The target is a heme-binding protein.

Target sequence: MSTHNDTPRPCMAIANQQLTLDQVQAAMKAMMEQAQATSETPVCMAIVDASGNMEAFAKMNNARVFTRRHAVRKAYTSAILGINSGDWGQNMSNIGQSVSENGDPMVTYEQGGVSIIKDGMILGGIGVGGIRGHNADEELAKVGLAAMGL

Starting binder sequence: MEKKYGFSIRRFLRLRELLQQSDNPRAASLAIQFFARNMPISSGLRYTEKELEERFEEFLEYAKKHDIDEEWAKRAVEALKAILESS

Predicted complex (target, then binder):
Amino acid sequence: MSTHNDTPRPCMAIANQQLTLDQVQAAMKAMMEQAQATSETPVCMAIVDASGNMEAFAKMNNARVFTRRHAVRKAYTSAILGINSGDWGQNMSNIGQSVSENGDPMVTYEQGGVSIIKDGMILGGIGVGGIRGHNADEELAKVGLAAMGL
Amino acid sequence: MEKKYGFSIRRFLRLRELLQQSDNPRAASLAIQFFARNMPISSGLRYTEKELEERFEEFLEYAKKHDIDEEWAKRAVEALKAILESS
Repeated sequence: MSTHNDTPRPCMAIANQQLTLDQVQAAMKAMMEQAQATSETPVCMAIVDASGNMEAFAKMNNARVFTRRHAVRKAYTSAILGINSGDWGQNMSNIGQSVSENGDPMVTYEQGGVSIIKDGMILGGIGVGGIRGHNADEELAKVGLAAMGL
Repeated sequence: MEKKYGFSIRRFLRLRELLQQSDNPRAASLAIQFFARNMPISSGLRYTEKELEERFEEFLEYAKKHDIDEEWAKRAVEALKAILESS
């Protein structure tokens, strides 16, 4: 008696909507290719799942330590809030609230984090750091999001 | 001056954890997004009881519009109230 026809093993099944490896790899590839083609400064990028756990990280050579950690925090912030990190920071500024980082090292209000949301479900976040220019990190993160094909 | 409540990142993360343990992951995700957008997280005491009730009423209407079960949504509000009252 077969317990599994052509379906994946239970340990390989996705029980809830989650990021797939193919989606993560497509986003990382698209972002790295564009960063290498257009950025004059070293770029870092990270993708995390809905719980904030690392799915992928990459950096260009000579990326500063702060930039690496900050890309991860932007991805994390956007995943746990379901809001792009720059939009969150703008909302706080619009109501006169300080947008500086507080004593909580997990959250950042700086642009460069993008929520991954499909059909109302938060799937994770993308974070980019190191690109010069207004919202330039966020724009690269959006390239990654688009490459996922959601 | 009326009692004020704080919605710190620690309290947001507790709410998030409780909601994600529920049997309705879509409702949890939508609720997380609502509260993150409509109850700005801050390190200080910011919200009066009246302001909180207004946000809870807005959440219940949001939940209705997004086809979230009413009893689930009420439990989410009660969970947040419990968190805001905790030390």

All structures and effects described here come from a computational prediction, and real binding may differ.

## Variant 1: I9M

What happens when I9, which lies in the binder's first helix against the target's D104 and V107, becomes methionine?

The variant scores above the starting design, and I9M is carried forward. M9 keeps both contacts and also reaches the target's W88 and N102. Methionine is longer than isoleucine and unbranched, which probably lets it extend toward the tryptophan ring.

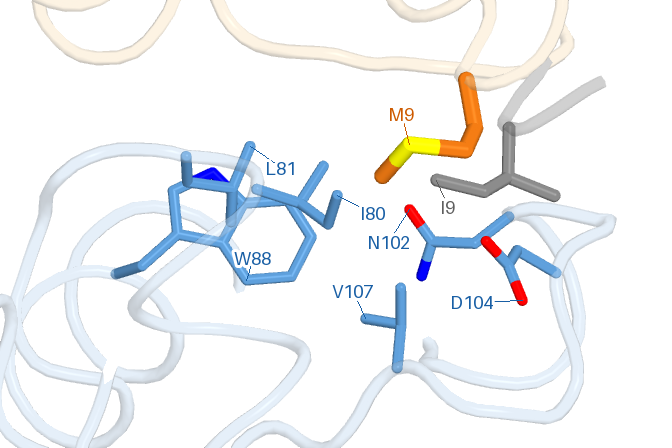
I9M near the target's I80, L81, W88, N102, D104 and V107, with the old side chain in gray, the new one in orange and target residues in blue. Each close-up shows one of several predicted models, with close polar atoms joined by dashes; only those that persist from model to model count as bonds in the text.

## Variant 2: L13A, P25D and A36K

The binder's L13 grazes the target's I80 and D104, while P25 and A36, in the second helix, rest on the target's M121 and L81. How do L13A, P25D and A36K fare together?

The combination is predicted to be severely damaging, and the model finds no reliable way to place the binder. Putting charges beside two nonpolar target residues is a plausible cause, but no single mutation can be blamed.

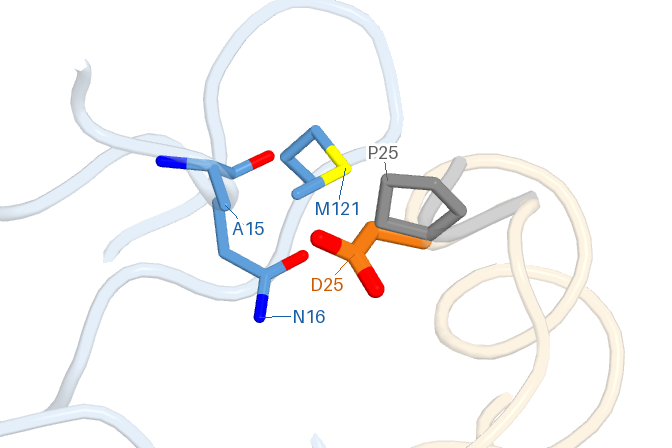
P25D near the target's A15, N16 and M121, with the variant overlaid on the earlier design's pose.

## Variant 3: I32V

In the binder's second helix, I32 only brushes the target's I80, L81 and I122. Does shortening it to valine matter?

I32V is predicted to be tolerated, with no clear gain, so isoleucine stays. V32 brushes the same residues, although the binder's P40 loses contact with the target's I95. A side chain so lightly engaged can apparently spare a carbon.

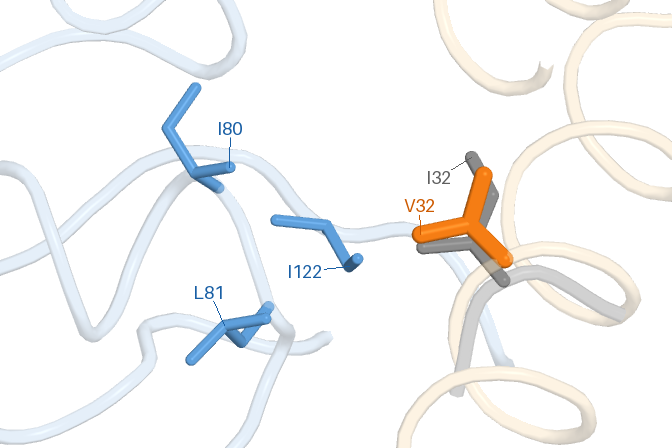
I32V beside the target's I80, L81 and I122.

## Variant 4: I41M

What does methionine do in place of I41, a binder loop residue lying against the target's W88?

The variant scores level with the best design so far and is not kept. M41 also lies against W88, suggesting that either nonpolar side chain can cover this part of the ring.

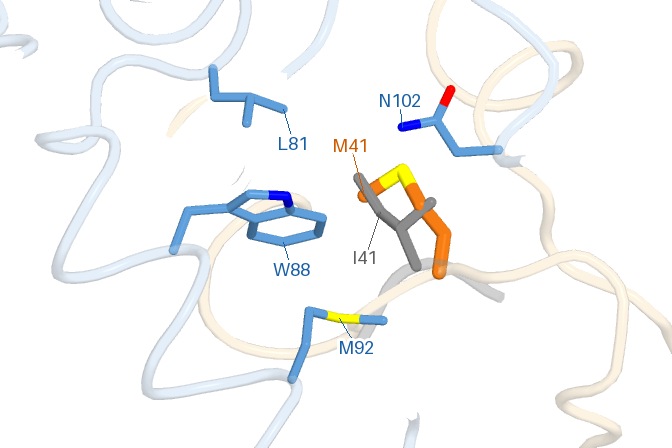
I41M with the target's L81, W88, M92 and N102.

## Variant 5: L30V

L30, in the binder's second helix, covers the target's G120, a loop residue. What is the effect of L30V?

This variant scores below the best design so far. V30 hardly reaches G120, and elsewhere the binder's F12 loses the target's I80 while the binder's R26 picks up the target's M121. Glycine has no side chain to meet the binder halfway, so valine may simply be too short.

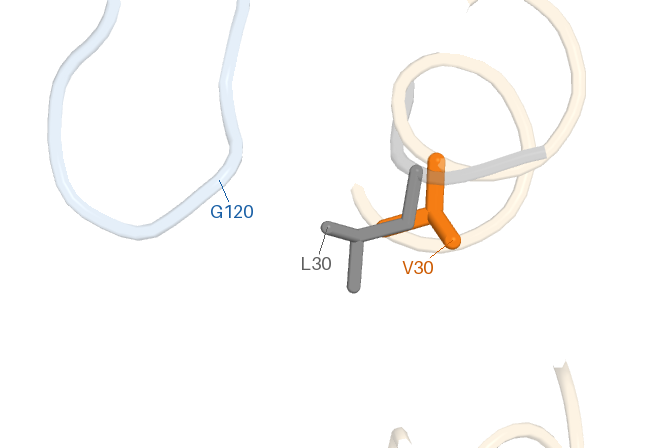
L30V opposite the target's G120.

## Variant 6: R16M

R16, in the binder's first helix, leans on the target's I80 and hydrogen-bonds to the backbone of the target's A50, A79 and I80. How does methionine compare?

R16M is predicted to be highly damaging. M16 still leans on I80, but the hydrogen bonds are gone. The binder's F12 also loses I80, and a new contact between the binder's S42 and the target's Q97 does not compensate. Methionine resembles arginine's nonpolar stem but cannot donate hydrogen bonds to backbone carbonyls, so the polar tip is probably what counts.

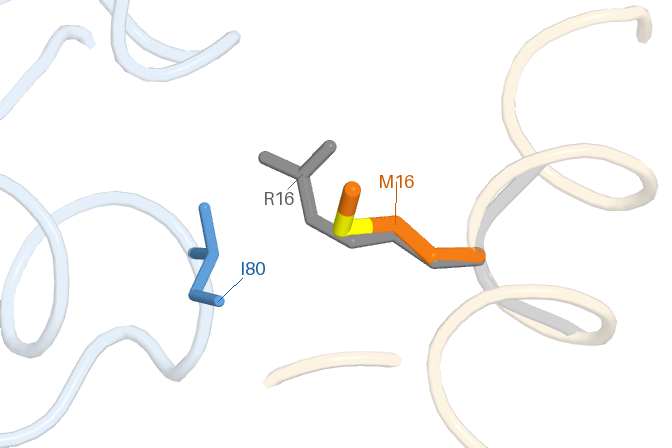
R16M beside the target's I80, with the old binder overlaid on the new pose.

## Variant 7: L30R

What if the binder's L30, which sits against the target's G120, becomes arginine?

The prediction is essentially unchanged, and leucine is retained. R30 maintains the contact with G120, while the binder's S42 settles against the target's Q97. Taken with L30V, this suggests that reach matters more here than a wholly nonpolar side chain.

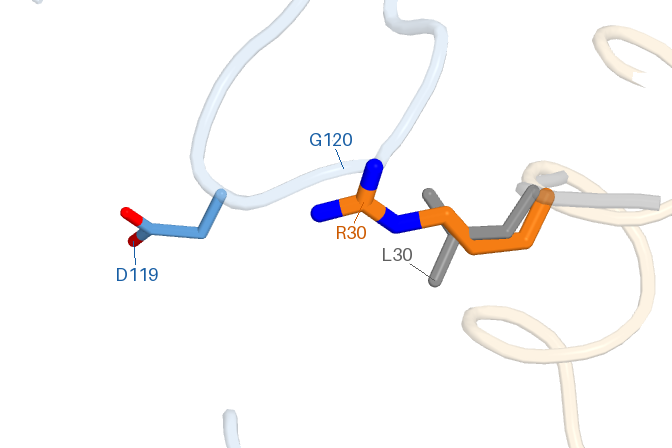
L30R near the target's D119 and G120.

## Variant 8: F12Y, A36M and S42Q

The binder's F12, in the first helix, sits on the target's I80 and L81. Its A36 also touches L81, and its loop residue S42 hydrogen-bonds to the target's Q97. What comes of combining F12Y, A36M and S42Q?

The variant scores far below the best design so far and has no trustworthy bound arrangement. Every replacement is larger, and two sit beside the target's L81, so crowding is possible. Their separate effects are unknown.

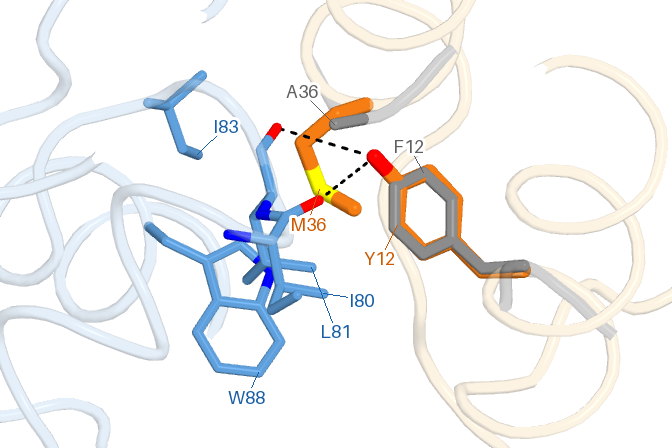
A36M and F12Y around the target's I80, L81, I83 and W88.

## Variant 9: S29G

S29, in the binder's second helix, touches the target's M121 and hydrogen-bonds to the backbone of the target's G120 and I122. What follows from replacing it with glycine?

S29G is predicted to be advantageous and joins I9M in the best design so far. G29 makes only glancing contact with G120 and I122, but its neighbors gain: the binder's P25 reaches the target's Q17, and the binder's Q33 reaches the target's G82 and I117. Removing the side chain may let the helix settle more snugly, outweighing the lost hydrogen bonds.

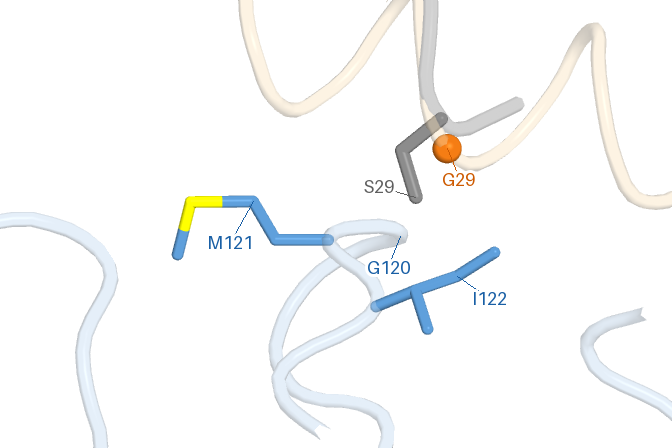
S29G alongside the target's G120, M121 and I122.

## Variant 10: L13M

The binder's L13, in the first helix, skims the target's I80 and D104. Does methionine make a difference?

The variant scores about the same as the best design so far, so L13 remains. M13 presses more fully on I80, but the binder's S43 loses a hydrogen bond to the backbone of the target's E101. The gain and loss may cancel.

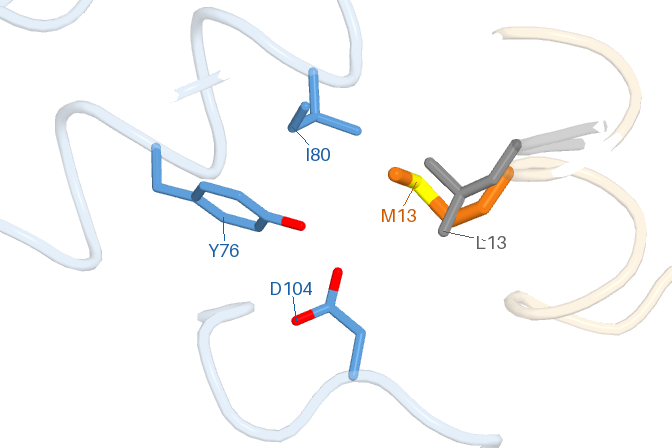
L13M near the target's Y76, I80 and D104.

## Variant 11: R16W, G29T and I41V

The binder's R16 bonds to the target backbone at A50, A79 and I80, its G29 grazes the target's G120 and I122, and its I41 rests on the target's W88. What do R16W, G29T and I41V do as a set?

Together they are predicted to be very damaging, leaving the binder without a dependable pose. Tryptophan cannot reproduce arginine's hydrogen bonds, and threonine adds bulk where glycine outscored serine. Both explanations fit earlier variants, but neither is isolated here.

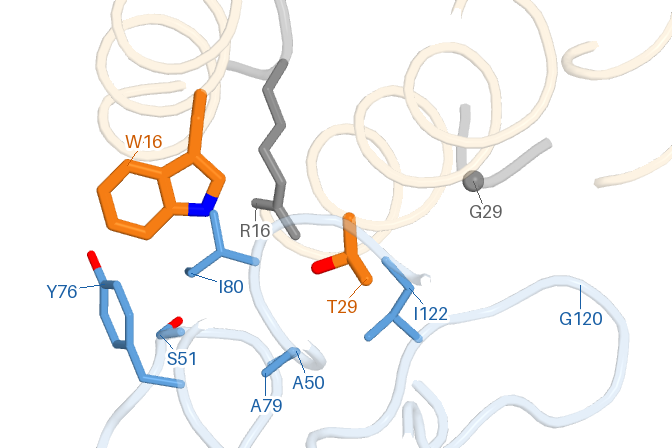
R16W and G29T with the target's A50, S51, Y76, A79, I80, G120 and I122.

## Variant 12: A36F

The binder's A36 now nestles against the target's L81 and I83. How does phenylalanine fare on this nonpolar surface?

A36F scores far below the best design so far. F36 keeps both contacts and adds the target's W88, and the binder's M9 gains the target's L81, but the binder's F12 loses the target's I80. The ring probably takes up too much room and disturbs neighboring packing. More contacts do not necessarily mean a better fit.

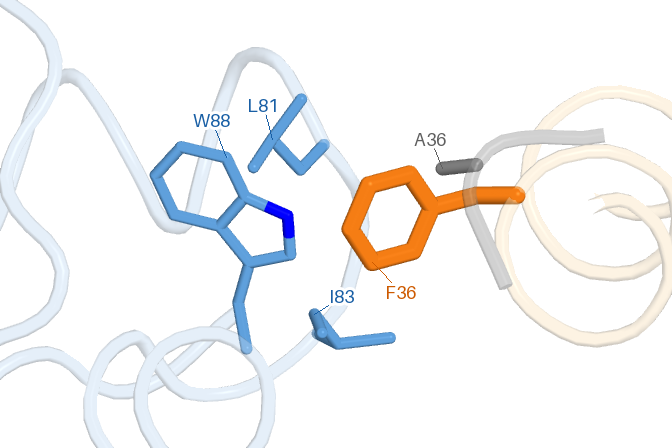
A36F among the target's L81, I83 and W88.

## Variant 13: S43E

S43, in a binder loop, hydrogen-bonds to the backbone of the target's E101. What changes with glutamate?

Overall very little: S43E is predicted to be tolerated and is not adopted. E43 gives up the hydrogen bond and rests on the target's N102. Either the bond contributes little or the new contact makes up for it.

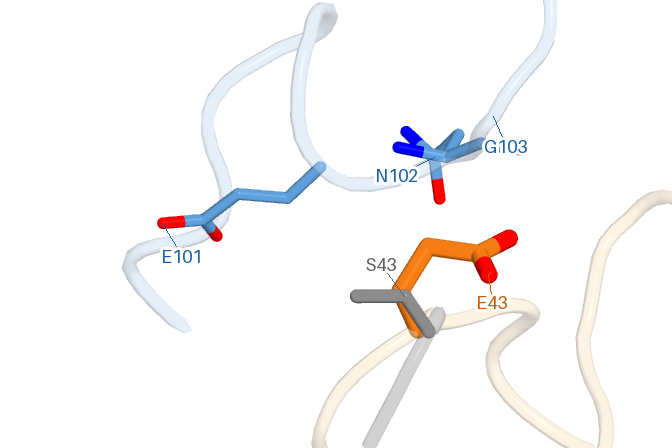
S43E near the target's E101, N102 and G103.

## Variant 14: L30G

How does the design respond when the binder's L30, still covering the target's G120, becomes glycine?

L30G is predicted to be damaging. G30 scarcely touches G120, and although the binder's R26 now contacts that residue, the binder's Q33 loses the target's I117. As with valine, lack of reach is the likely problem, and glycine may also loosen the helix.

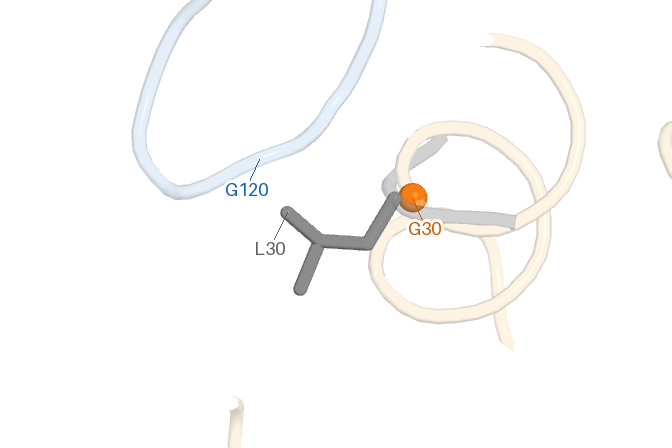
L30G opposite the target's G120.

## Variant 15: F12G

The ring of the binder's F12 lies across the target's I80 and L81. What is the result of F12G?

The variant falls far below the best design so far. G12 holds no consistent contact with the target, and the binder's loop changes too: P40 trades the target's I95 for W88, I41 loses W88, and S42 loses its hydrogen bond to the target's Q97. The ring appears both to cover a nonpolar patch and to help position the binder.

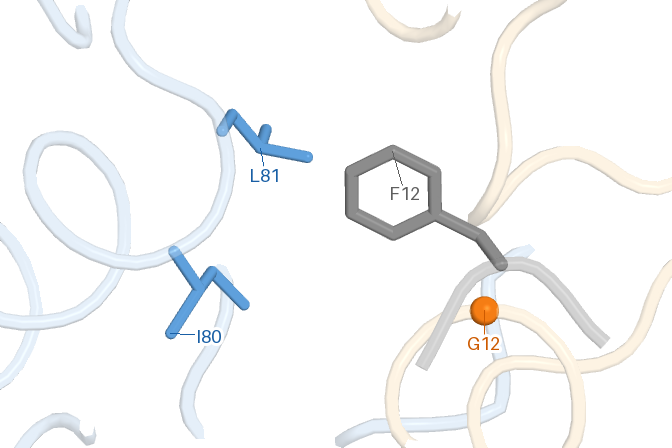
F12G beside the target's I80 and L81.

## Variant 16: F12W, R16L and P25F

The binder's F12 covers the target's I80 and L81, its R16 bonds to the target backbone at A50, A79 and I80, and its P25 touches the target's Q17 and M121. How do F12W, R16L and P25F perform together?

This set is predicted to be strongly damaging, and no convincing placement emerges. Leucine, like methionine, lacks arginine's polar tip, which might be explanation enough. The two larger rings cannot be judged separately.

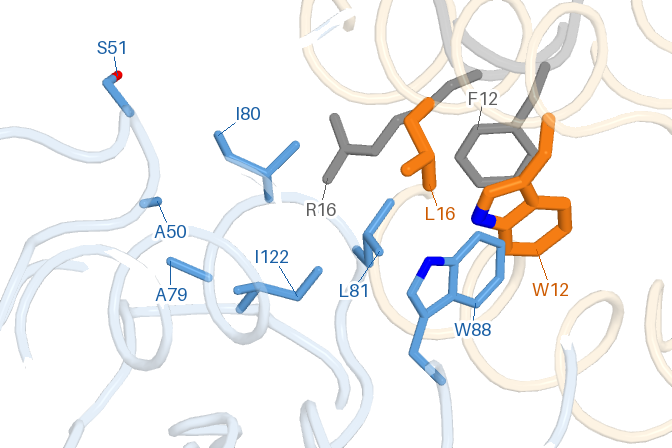
R16L and F12W with the target's A50, S51, A79, I80, L81, W88 and I122.

## Variant 17: P25Q, A36S and P40A

The binder's P25 meets the target's Q17 and M121, its A36 meets the target's L81 and I83, and its loop residue P40 meets the target's I95. What is the joint effect of P25Q, A36S and P40A?

The variant scores above the best design so far, and all three mutations are kept. Q25 preserves both contacts. S36 no longer packs against I83 but stays on L81 and hydrogen-bonds to its backbone. A40 only grazes I95, and the binder's S42 loses its bond to the target's Q97. Serine may help by adding a hydrogen bond with little bulk, though the gain belongs to the set as a whole.

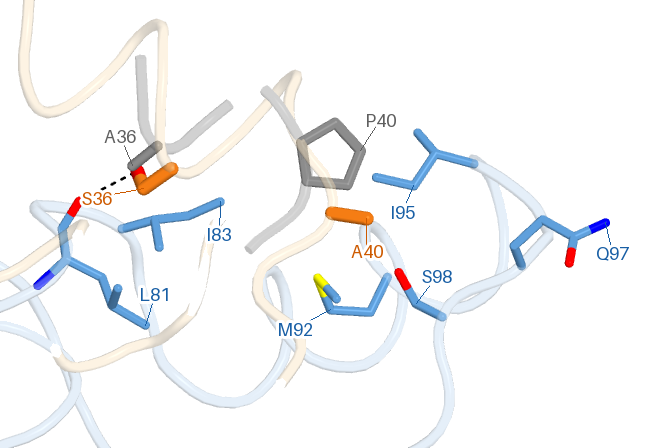
A36S and P40A near the target's L81, I83, M92, I95, Q97 and S98.

## The resulting design

The best design overall carries I9M, P25Q, S29G, A36S and P40A. It scores far above the start, and its interface is predicted with confidence.

Final binder sequence: MEKKYGFSMRRFLRLRELLQQSDNQRAAGLAIQFFSRNMAISSGLRYTEKELEERFEEFLEYAKKHDIDEEWAKRAVEALKAILESS

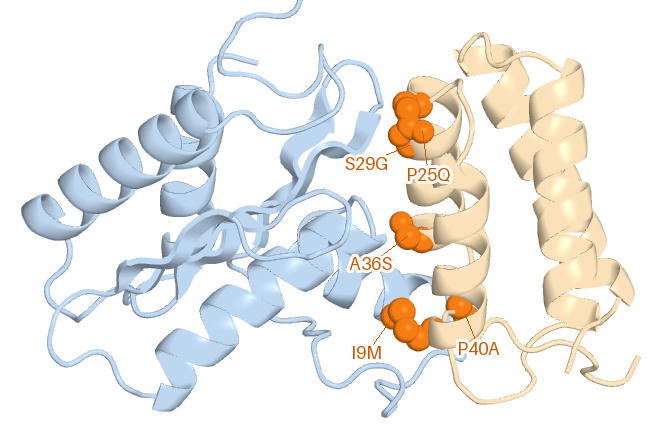
The whole final complex, with the target in pale blue, the binder in pale orange and side chains that differ from the start as orange spheres.

## What this target wants from a binder

The predictions favor a binder that covers the target's I80 and L81 and hydrogen-bonds to the nearby backbone. In the first helix, F12 supplies the nonpolar ring, and R16 bonds to the target's A50, A79 and I80. Methionine is preferred to isoleucine at binder position 9, although it is not among the final model's main contacts.

In the second helix, the binder's Q33, S36 and R37 bond to the target backbone at G120, L81 and G82, respectively, while Q25, R26 and I32 pack against the target's stretch from D119 to I122. The predictions favor glycine at binder position 29, a small residue at 36, and a side chain at 30 long enough to reach the target's G120, such as leucine or arginine. In the final model, the binder's loop adds a hydrogen bond from S42 and a salt bridge from R46, both to the target's E101. Binder positions 13, 32, 41 and 43 each tolerate the single mutation tried there.

The changes the predictions argue against are removing the ring at binder position 12, losing the polar tip at 16, shortening the side chain at 30 and placing a bulky ring at 36.